Reading the interface between a nanobody and a nematode immunoglobulin domain

The surface this nanobody covers is made of short strands, neighbouring loops and a helical turn, with nonpolar patches set among charged side chains. It belongs to an immunoglobulin domain protein from Strongyloidea. Nothing here rests on binding measurements: every structure and outcome is a prediction.

Target sequence: MRSYFPARPVVSVNSSDSMSVSPSDPSLVVAAPLHVSMESTAHIICPVNGYPHPLIVWYKDGIPLETSTKVSFHKNTVEINRIEDEDAGIYRCVASNQFPIYVDGPEQEFEVKVDRQLRISG

Starting nanobody: EVQLVESGGGLVQAGGSLRLSCVASGIIDDDNIHAWYRQPPGNERDWVATIPVRKIKYADSVKGRFTVSRDNAKNTLYLQMNSLEPEDTATYYCWDFQHDIWGQGTLVTVSS

Folding the sequences together gives this model.
């Protein structure tokens, strides 16, 4: 029998990616840095799955990211256009969904957070 | 392990000033990112200011009135709030972004 059950957000395993759970917050995962070139477009992926599909909210260095000419969002990805030195920093995605954990139960919210440092090469 | 304790909140008249402190129990260095947030009564937390590695940033609503600083020798972050308005009434929180640790908050009430 194949069925889709609600599932809290979890980080997708990637053999090329180094990740660790924060000792101070078990819902926070730290991914390996991403290196990008000056003036390129960076694509930073929130590597999480869940059902219902998680809502993704992004921060850079503790500041909420919002859509602009510099920043756009597509599914689990934030796109940073025309990379400059100021764009380096720590990008956090917060992935959340909600569902009842038993039939007719109350809605409960679940989340996971992933940090990825953006570094500029060359 | 890092813990944050805010202090300095209180009741102040509109146009007045307050200085908030955030004392960290762990090491604060130039690589640590901290932010001030505030939560008005009955509302969500709003970003106020961030001390990142490069450049301090402020929300538009507080620019020119609020100043953030850091004293690494005392493991303390400060928020100097000037020209306070009733709309600044909120519980103010310090956030250690990398460790994802929040303080308990300090209440600021600005009377008209």
């Amino acid at each position: 029998m194949r069925s889709y059950f609600p599932a809290r957000p979890v980080v997708s395993v990637n053999s090329s990616d180094s990740m660790s759970v924060s000792p101070s917050d078990p819902s926070l995962v730290v991914a390996a840095p991403l290196h990008v070139s000056m003036e390129s477009t960076a694509h930073i992926i929130c590597p999480v799955n869940g059902y219902p599909h998680p809502l993704i909210v992004w921060y850079k260095d503790g500041i909420p990211l919002e859509t602009s000419t510099k920043v756009s969002f597509h599914k689990n990805t934030v796109e940073i256009n025309r990379i400059e030195d100021e764009d380096a920093g720590i990008y956090r995605c917060v992935a959340s969904n909600q569902f009842p954990i038993y039939v007719d139960g109350p809605e409960q919210e679940f989340e996971v957070k992933v940090d990825r440092q953006l570094r500029i090469s060359g | 392990e890092v813990q944050l304790v805010e202090s300095g909140g209180g009741l102040v008249q509109a146009g007045g000033s307050l200085r908030l402190s955030c004392v960290a129990s762990g090491i604060i260095d130039d690589d640590n990112i901290h932010a001030w947030y505030r939560q008005p009564p009955g509302n969500e937390r709003d970003w106020v200011a961030t001390i990142p590695v490069r450049k301090i940033k402020y929300a538009d609503s507080v620019k020119g009135r609020f100043t953030v600083s850091r004293d690494n020798a005392k493991n303390t972050l400060y928020l100097q709030m000037n020209s306070l308005e009733p709309e600044d009434t909120a519980t103010y929180y310090c956030w250690d972004f990398q460790h994802d640790i929040w303080g308990q908050g300090t209440l600021v009430t600005v009377s008209s």

Numbering runs sequentially along each chain and follows no antibody scheme. The binder's CDR3 lies across target Y59, I90 and R92 and reaches S24, D25 and K113. Its CDR1, CDR2 and framework meet the target loop from D61 to P64, and CDR2 extends to E86. Swaps are always in the binder, and each candidate is compared with the parent sequence, the best design so far.

What does R54N/D100L do? R54 in CDR2 grazes target D85, while D100 in CDR3 forms salt bridges with R92 and K113 but sits near the like-charged D25. Predicted binding is greatly reduced, and the complex cannot be modelled reliably. Leucine probably suits this charged patch poorly, though R54N may contribute.

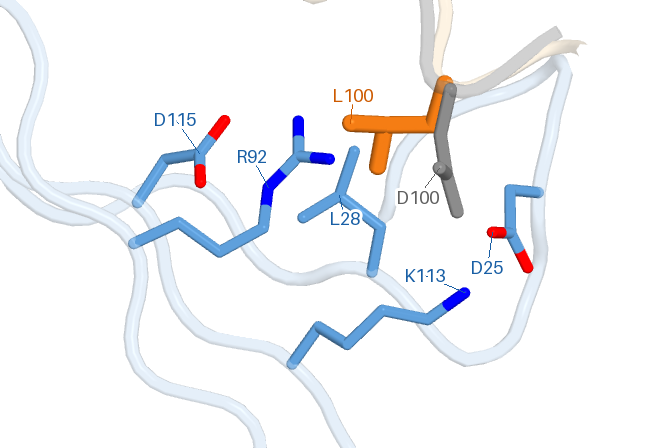
D100L overlaid on the parent pose near D25, R92 and K113, with the old side chain gray, the new one orange and target residues blue. Here and below, any dashes link polar atoms that lie close in one sampled model; the discussion ignores those that don't recur across predictions.

How does I33Y/F97W fare? I33 in CDR1 rests against target D61, and F97 in CDR3 touches Y59, D61, G62, I90 and R92, with a backbone hydrogen bond to R92. The pair is predicted to be severely damaging. No dependable pose emerges; either larger side chain might crowd the area around D61.

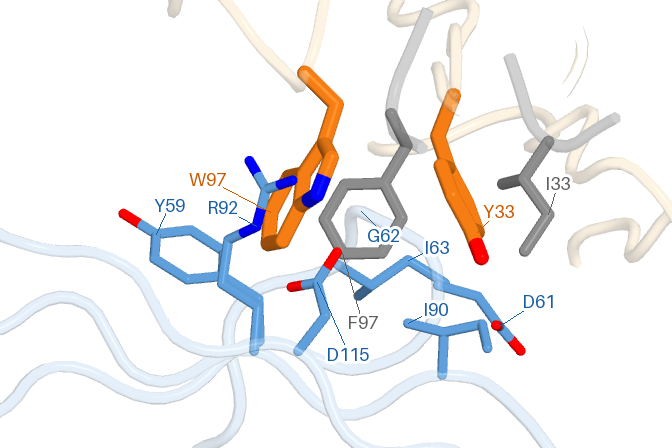
I33Y/F97W beside target Y59, D61, I90 and R92.

What if D100N is made alone, replacing the aspartate that pairs with target R92 and K113 next to D25? Predicted binding is improved, and this becomes the parent sequence. N100 hydrogen bonds to D25 and R92 while staying against K113. A neutral amide of similar size likely removes the repulsion from D25 and keeps enough polar contact to offset the lost salt bridges.

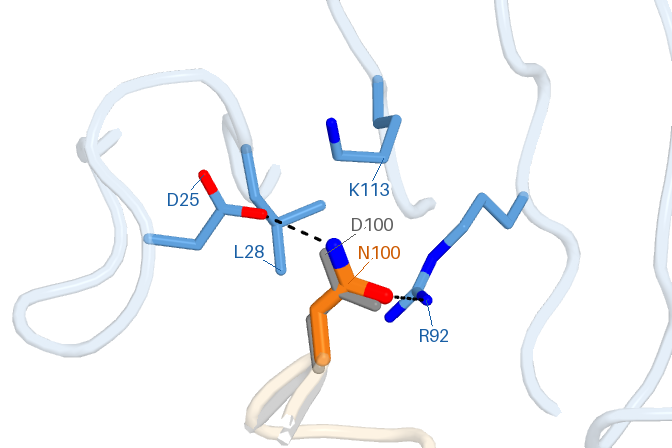
D100N among target D25, R92 and K113.

What follows from I33E/T50V, where I33 touches target D61 and T50 in CDR2 touches I63? The model gives sharply reduced binding and no trustworthy placement. Glutamate could be repelled by D61, and valine lacks threonine's hydroxyl, but the two effects cannot be separated.

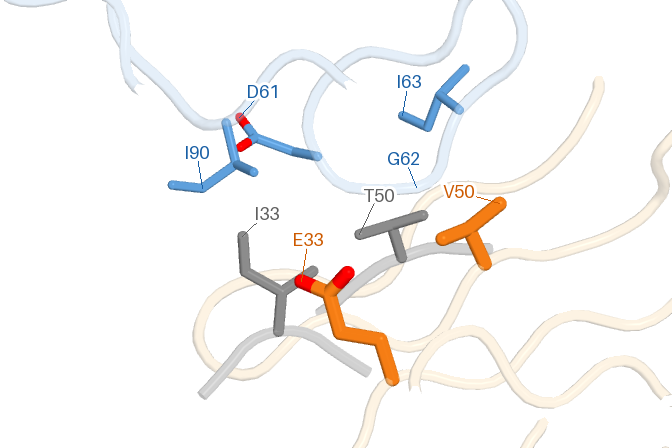
I33E/T50V near target D61, G62 and I63.

What is the effect of K57T? This CDR2 lysine lies along target I63 and forms a salt bridge with E86, although the like-charged K60 is close. The swap is predicted to be highly damaging, leaving the pose uncertain. Threonine is short and neutral, so it probably gives up both the reach to E86 and the cover over I63.

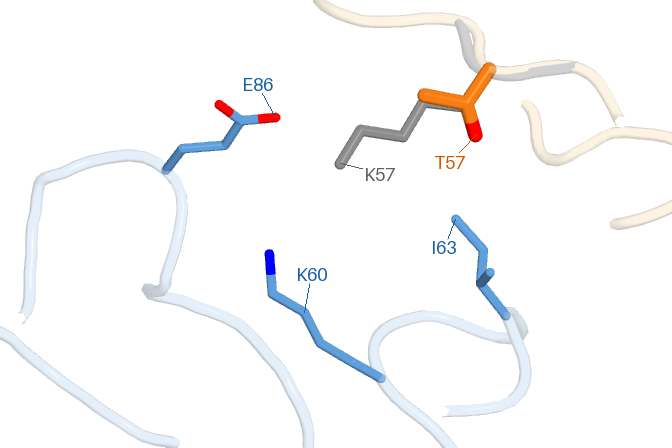
K57T overlaid on the parent pose beside target K60, I63 and E86.

And K57T/N100G, which changes that lysine together with the asparagine bonded to target D25 and R92? Predicted binding is again much reduced, with no credible complex. Glycine has no side chain for those hydrogen bonds, but K57T suffices for such a loss, so little is learned about N100G.

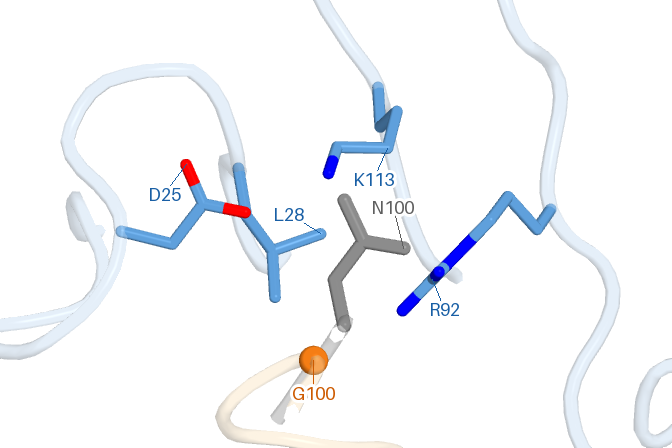
N100G near target D25, R92 and K113.

How does the model treat I33V/H99L? I33 contacts target D61, and H99 in CDR3 leans on S24 and hydrogen bonds to it through the backbone. Predicted binding is strongly reduced. Yet V33 still touches D61 and L99 keeps the backbone bond. Only the close fit against S24 drops out, so the contacts hardly explain a loss this large.

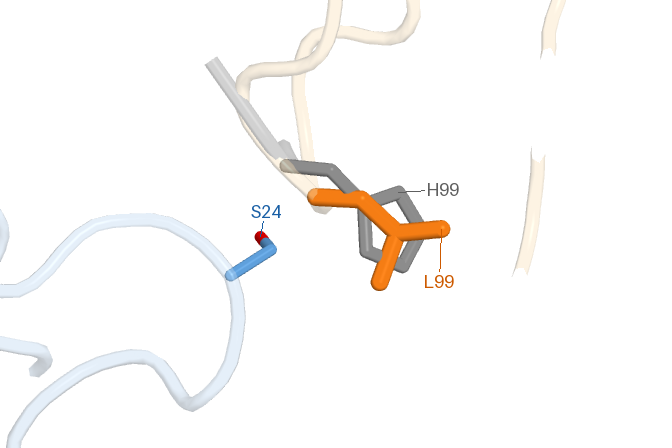
H99L beside target S24.

What comes of R54H/F97G? R54 brushes target D85 and E86, and F97 spans Y59, I90 and R92. The combination is predicted to be very damaging, and the binder finds no convincing position. Removing the phenyl ring plausibly leaves a gap, while histidine would weaken any attraction to the acidic pair.

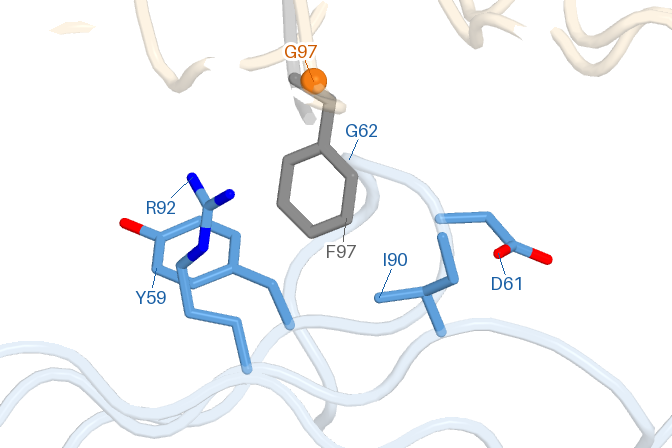
F97G overlaid on the parent pose with target Y59, I90 and R92.

Where does F97S/I101Y lead? Besides the ring against target Y59 and I90, it changes a CDR3 isoleucine that only skims S24. Computed binding is heavily reduced, without a reliable structure. Small, polar serine is unlikely to replace the ring's packing, although the added tyrosine may also interfere.

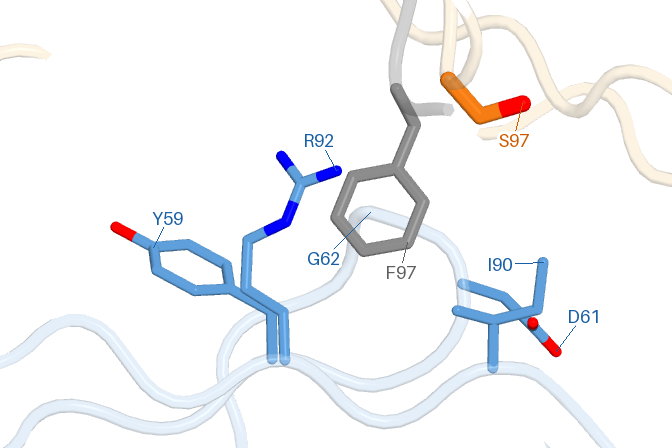
F97S overlaid on the parent pose with target Y59, G62, I90 and R92.

What does N100Y do at the position that hydrogen bonds to target D25 and R92? It is predicted to be seriously damaging, and no pose can be trusted. Tyrosine can also form hydrogen bonds, but its large ring probably fits badly where the compact amide sat.

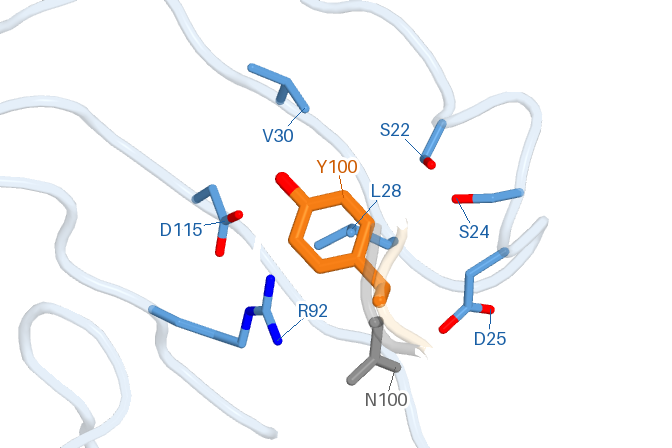
N100Y overlaid on the parent pose near target S24, D25, L28 and R92.

How about I33K/F97N, which changes two side chains that meet target D61? Predicted binding is greatly reduced, and the arrangement is unresolved. Lysine might have paired with D61, but any such gain seems outweighed, perhaps because both swaps replace nonpolar packing with groups that prefer water.

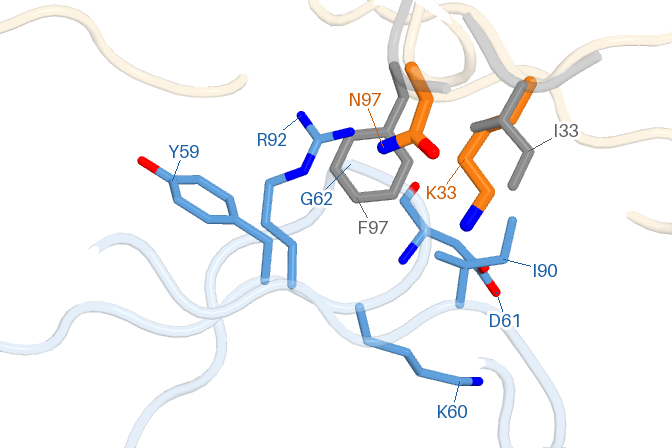
I33K/F97N overlaid on the parent pose beside target Y59, D61 and I90.

What happens with W95F/F97W, given that both CDR3 rings touch target Y59 and G62? The exchange is predicted to be deeply damaging and yields no reliable complex. Both positions stay aromatic, which suggests that ring size and shape matter at one or both.

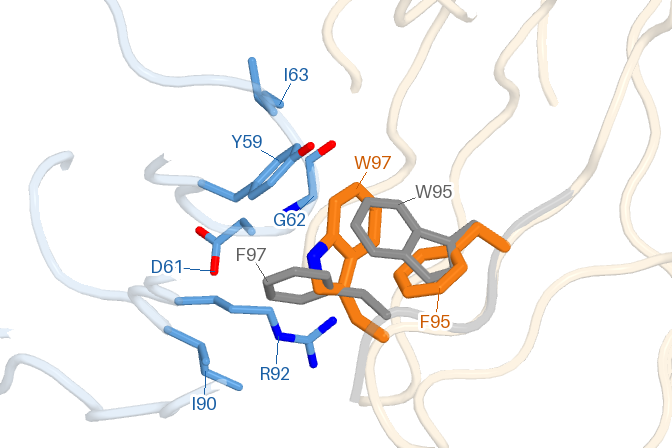
W95F/F97W overlaid on the parent pose around target Y59, G62 and R92.

What results from Q98T/H99L, where Q98 in CDR3 lies against target I90 and H99 against S24? This pair is predicted to be advantageous and is carried forward with N100. T98 only lightly meets L28 and R92, L99 keeps both the backbone bond and the fit against S24, and binder I33 now reaches I90. The shorter threonine may let the loops settle closer, though neither swap is tested alone. The result also points to I33V as the likelier problem in I33V/H99L.

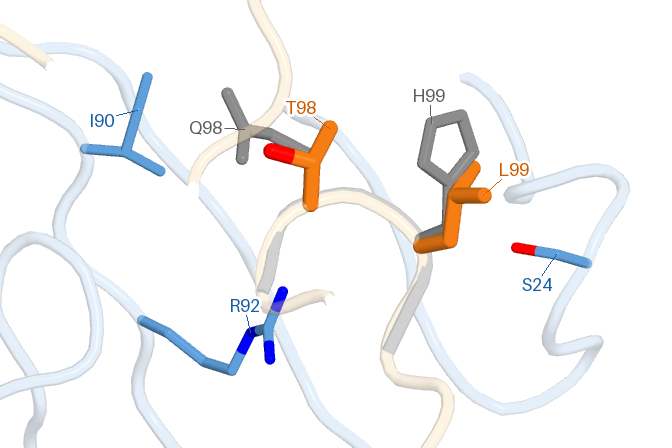
Q98T/H99L near target S24, I90 and R92.

How does V53P/L99R compare? V53 in CDR2 has no lasting target contact, while L99 sits against S24. Predicted binding is essentially unchanged, so the parent sequence stays. P53 makes no regular contact either, and R99 keeps the interactions with S24, though N100 loses its packing against R92. A bond made through the backbone probably explains why such different side chains fit at 99.

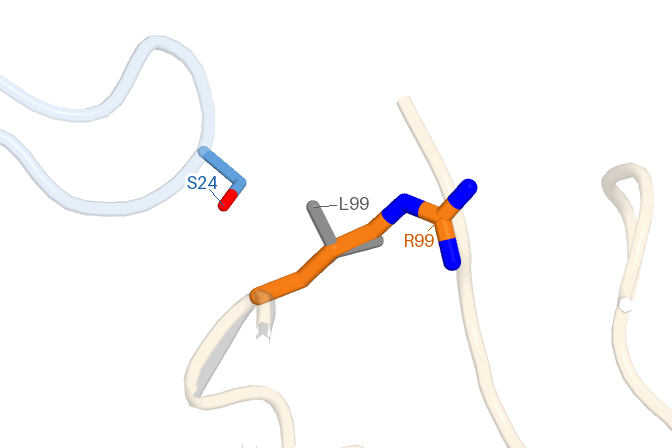
L99R beside target S24.

What does I33L/F97I bring? I33 now touches target D61 and I90, and F97 still spans Y59, D61, G62, I90 and R92. Predicted binding is much reduced. L33 retains its partners, but I97 keeps only G62 and the backbone bond to R92. Binder W47 also loses P64, and W95 loses Y59. A branched chain apparently cannot fill the flat ring's place, although I33L may share responsibility.

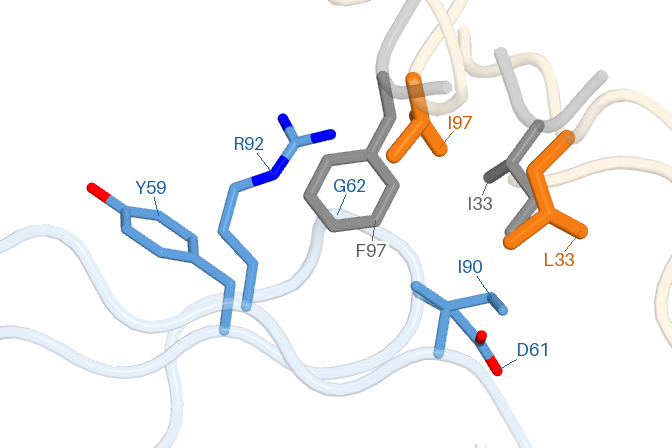
I33L/F97I among target Y59, D61, I90 and R92.

What about K55R, at a CDR2 lysine that just brushes target E86? It is predicted to be tolerated, with no clear gain, and is not carried forward. R55 has no consistent target contact, while binder K57 gains packing against E86. Position 55 seems peripheral.

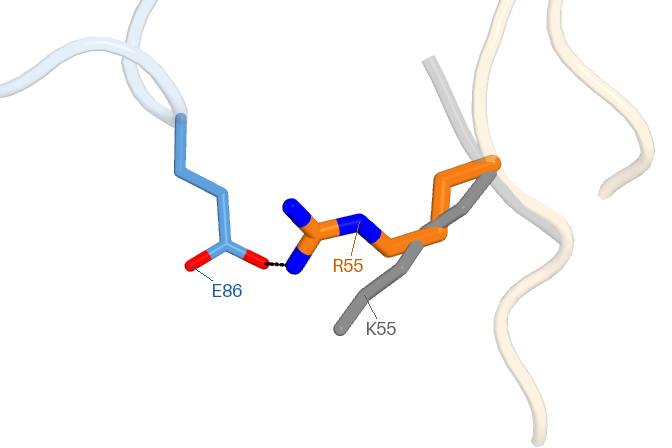
K55R near target E86.

The best design overall is Q98T/H99L/D100N, with predicted binding greatly improved over the start and a confidently modelled interface.

Final nanobody: EVQLVESGGGLVQAGGSLRLSCVASGIIDDDNIHAWYRQPPGNERDWVATIPVRKIKYADSVKGRFTVSRDNAKNTLYLQMNSLEPEDTATYYCWDFTLNIWGQGTLVTVSS

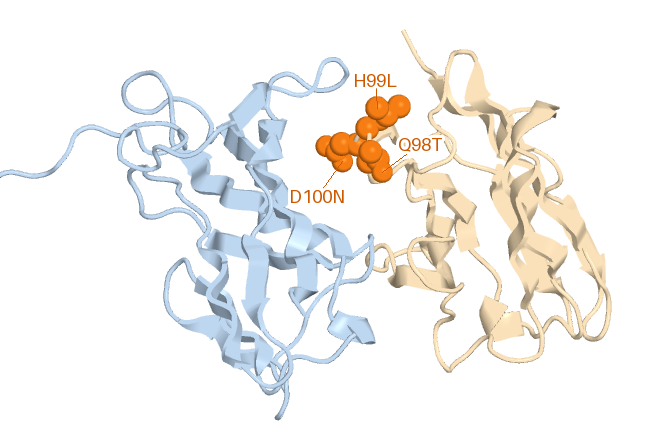
The final complex, with the target pale blue, the binder pale orange and the side chains that differ from the start as orange spheres.

For this target, the predictions favor a nonpolar centre with well-matched polar edges. Keep binder F97 over target Y59, I90 and R92, W95 against Y59 and G62, and I33 against D61 and I90. Every candidate altering these positions has much reduced predicted binding, though each carries a second swap. Around the target loop, binder Y37 bonds to the backbone of G62, W47 covers I63 and P64, and T50 bonds to the backbone of D61; none is tested alone.

At the edges, single swaps favor a long, positive side chain at binder position 57 to reach target E86, and a compact, neutral amide at 100 between D25 and R92. Binder R54 rests against D85. Threonine at 98 with leucine at 99 is favored as a pair, while 53, 55 and 99 appear to allow some variation. The predictions argue against resizing the central side chains or making them polar, shortening and neutralizing K57, and placing a negative charge or a bulky ring at position 100.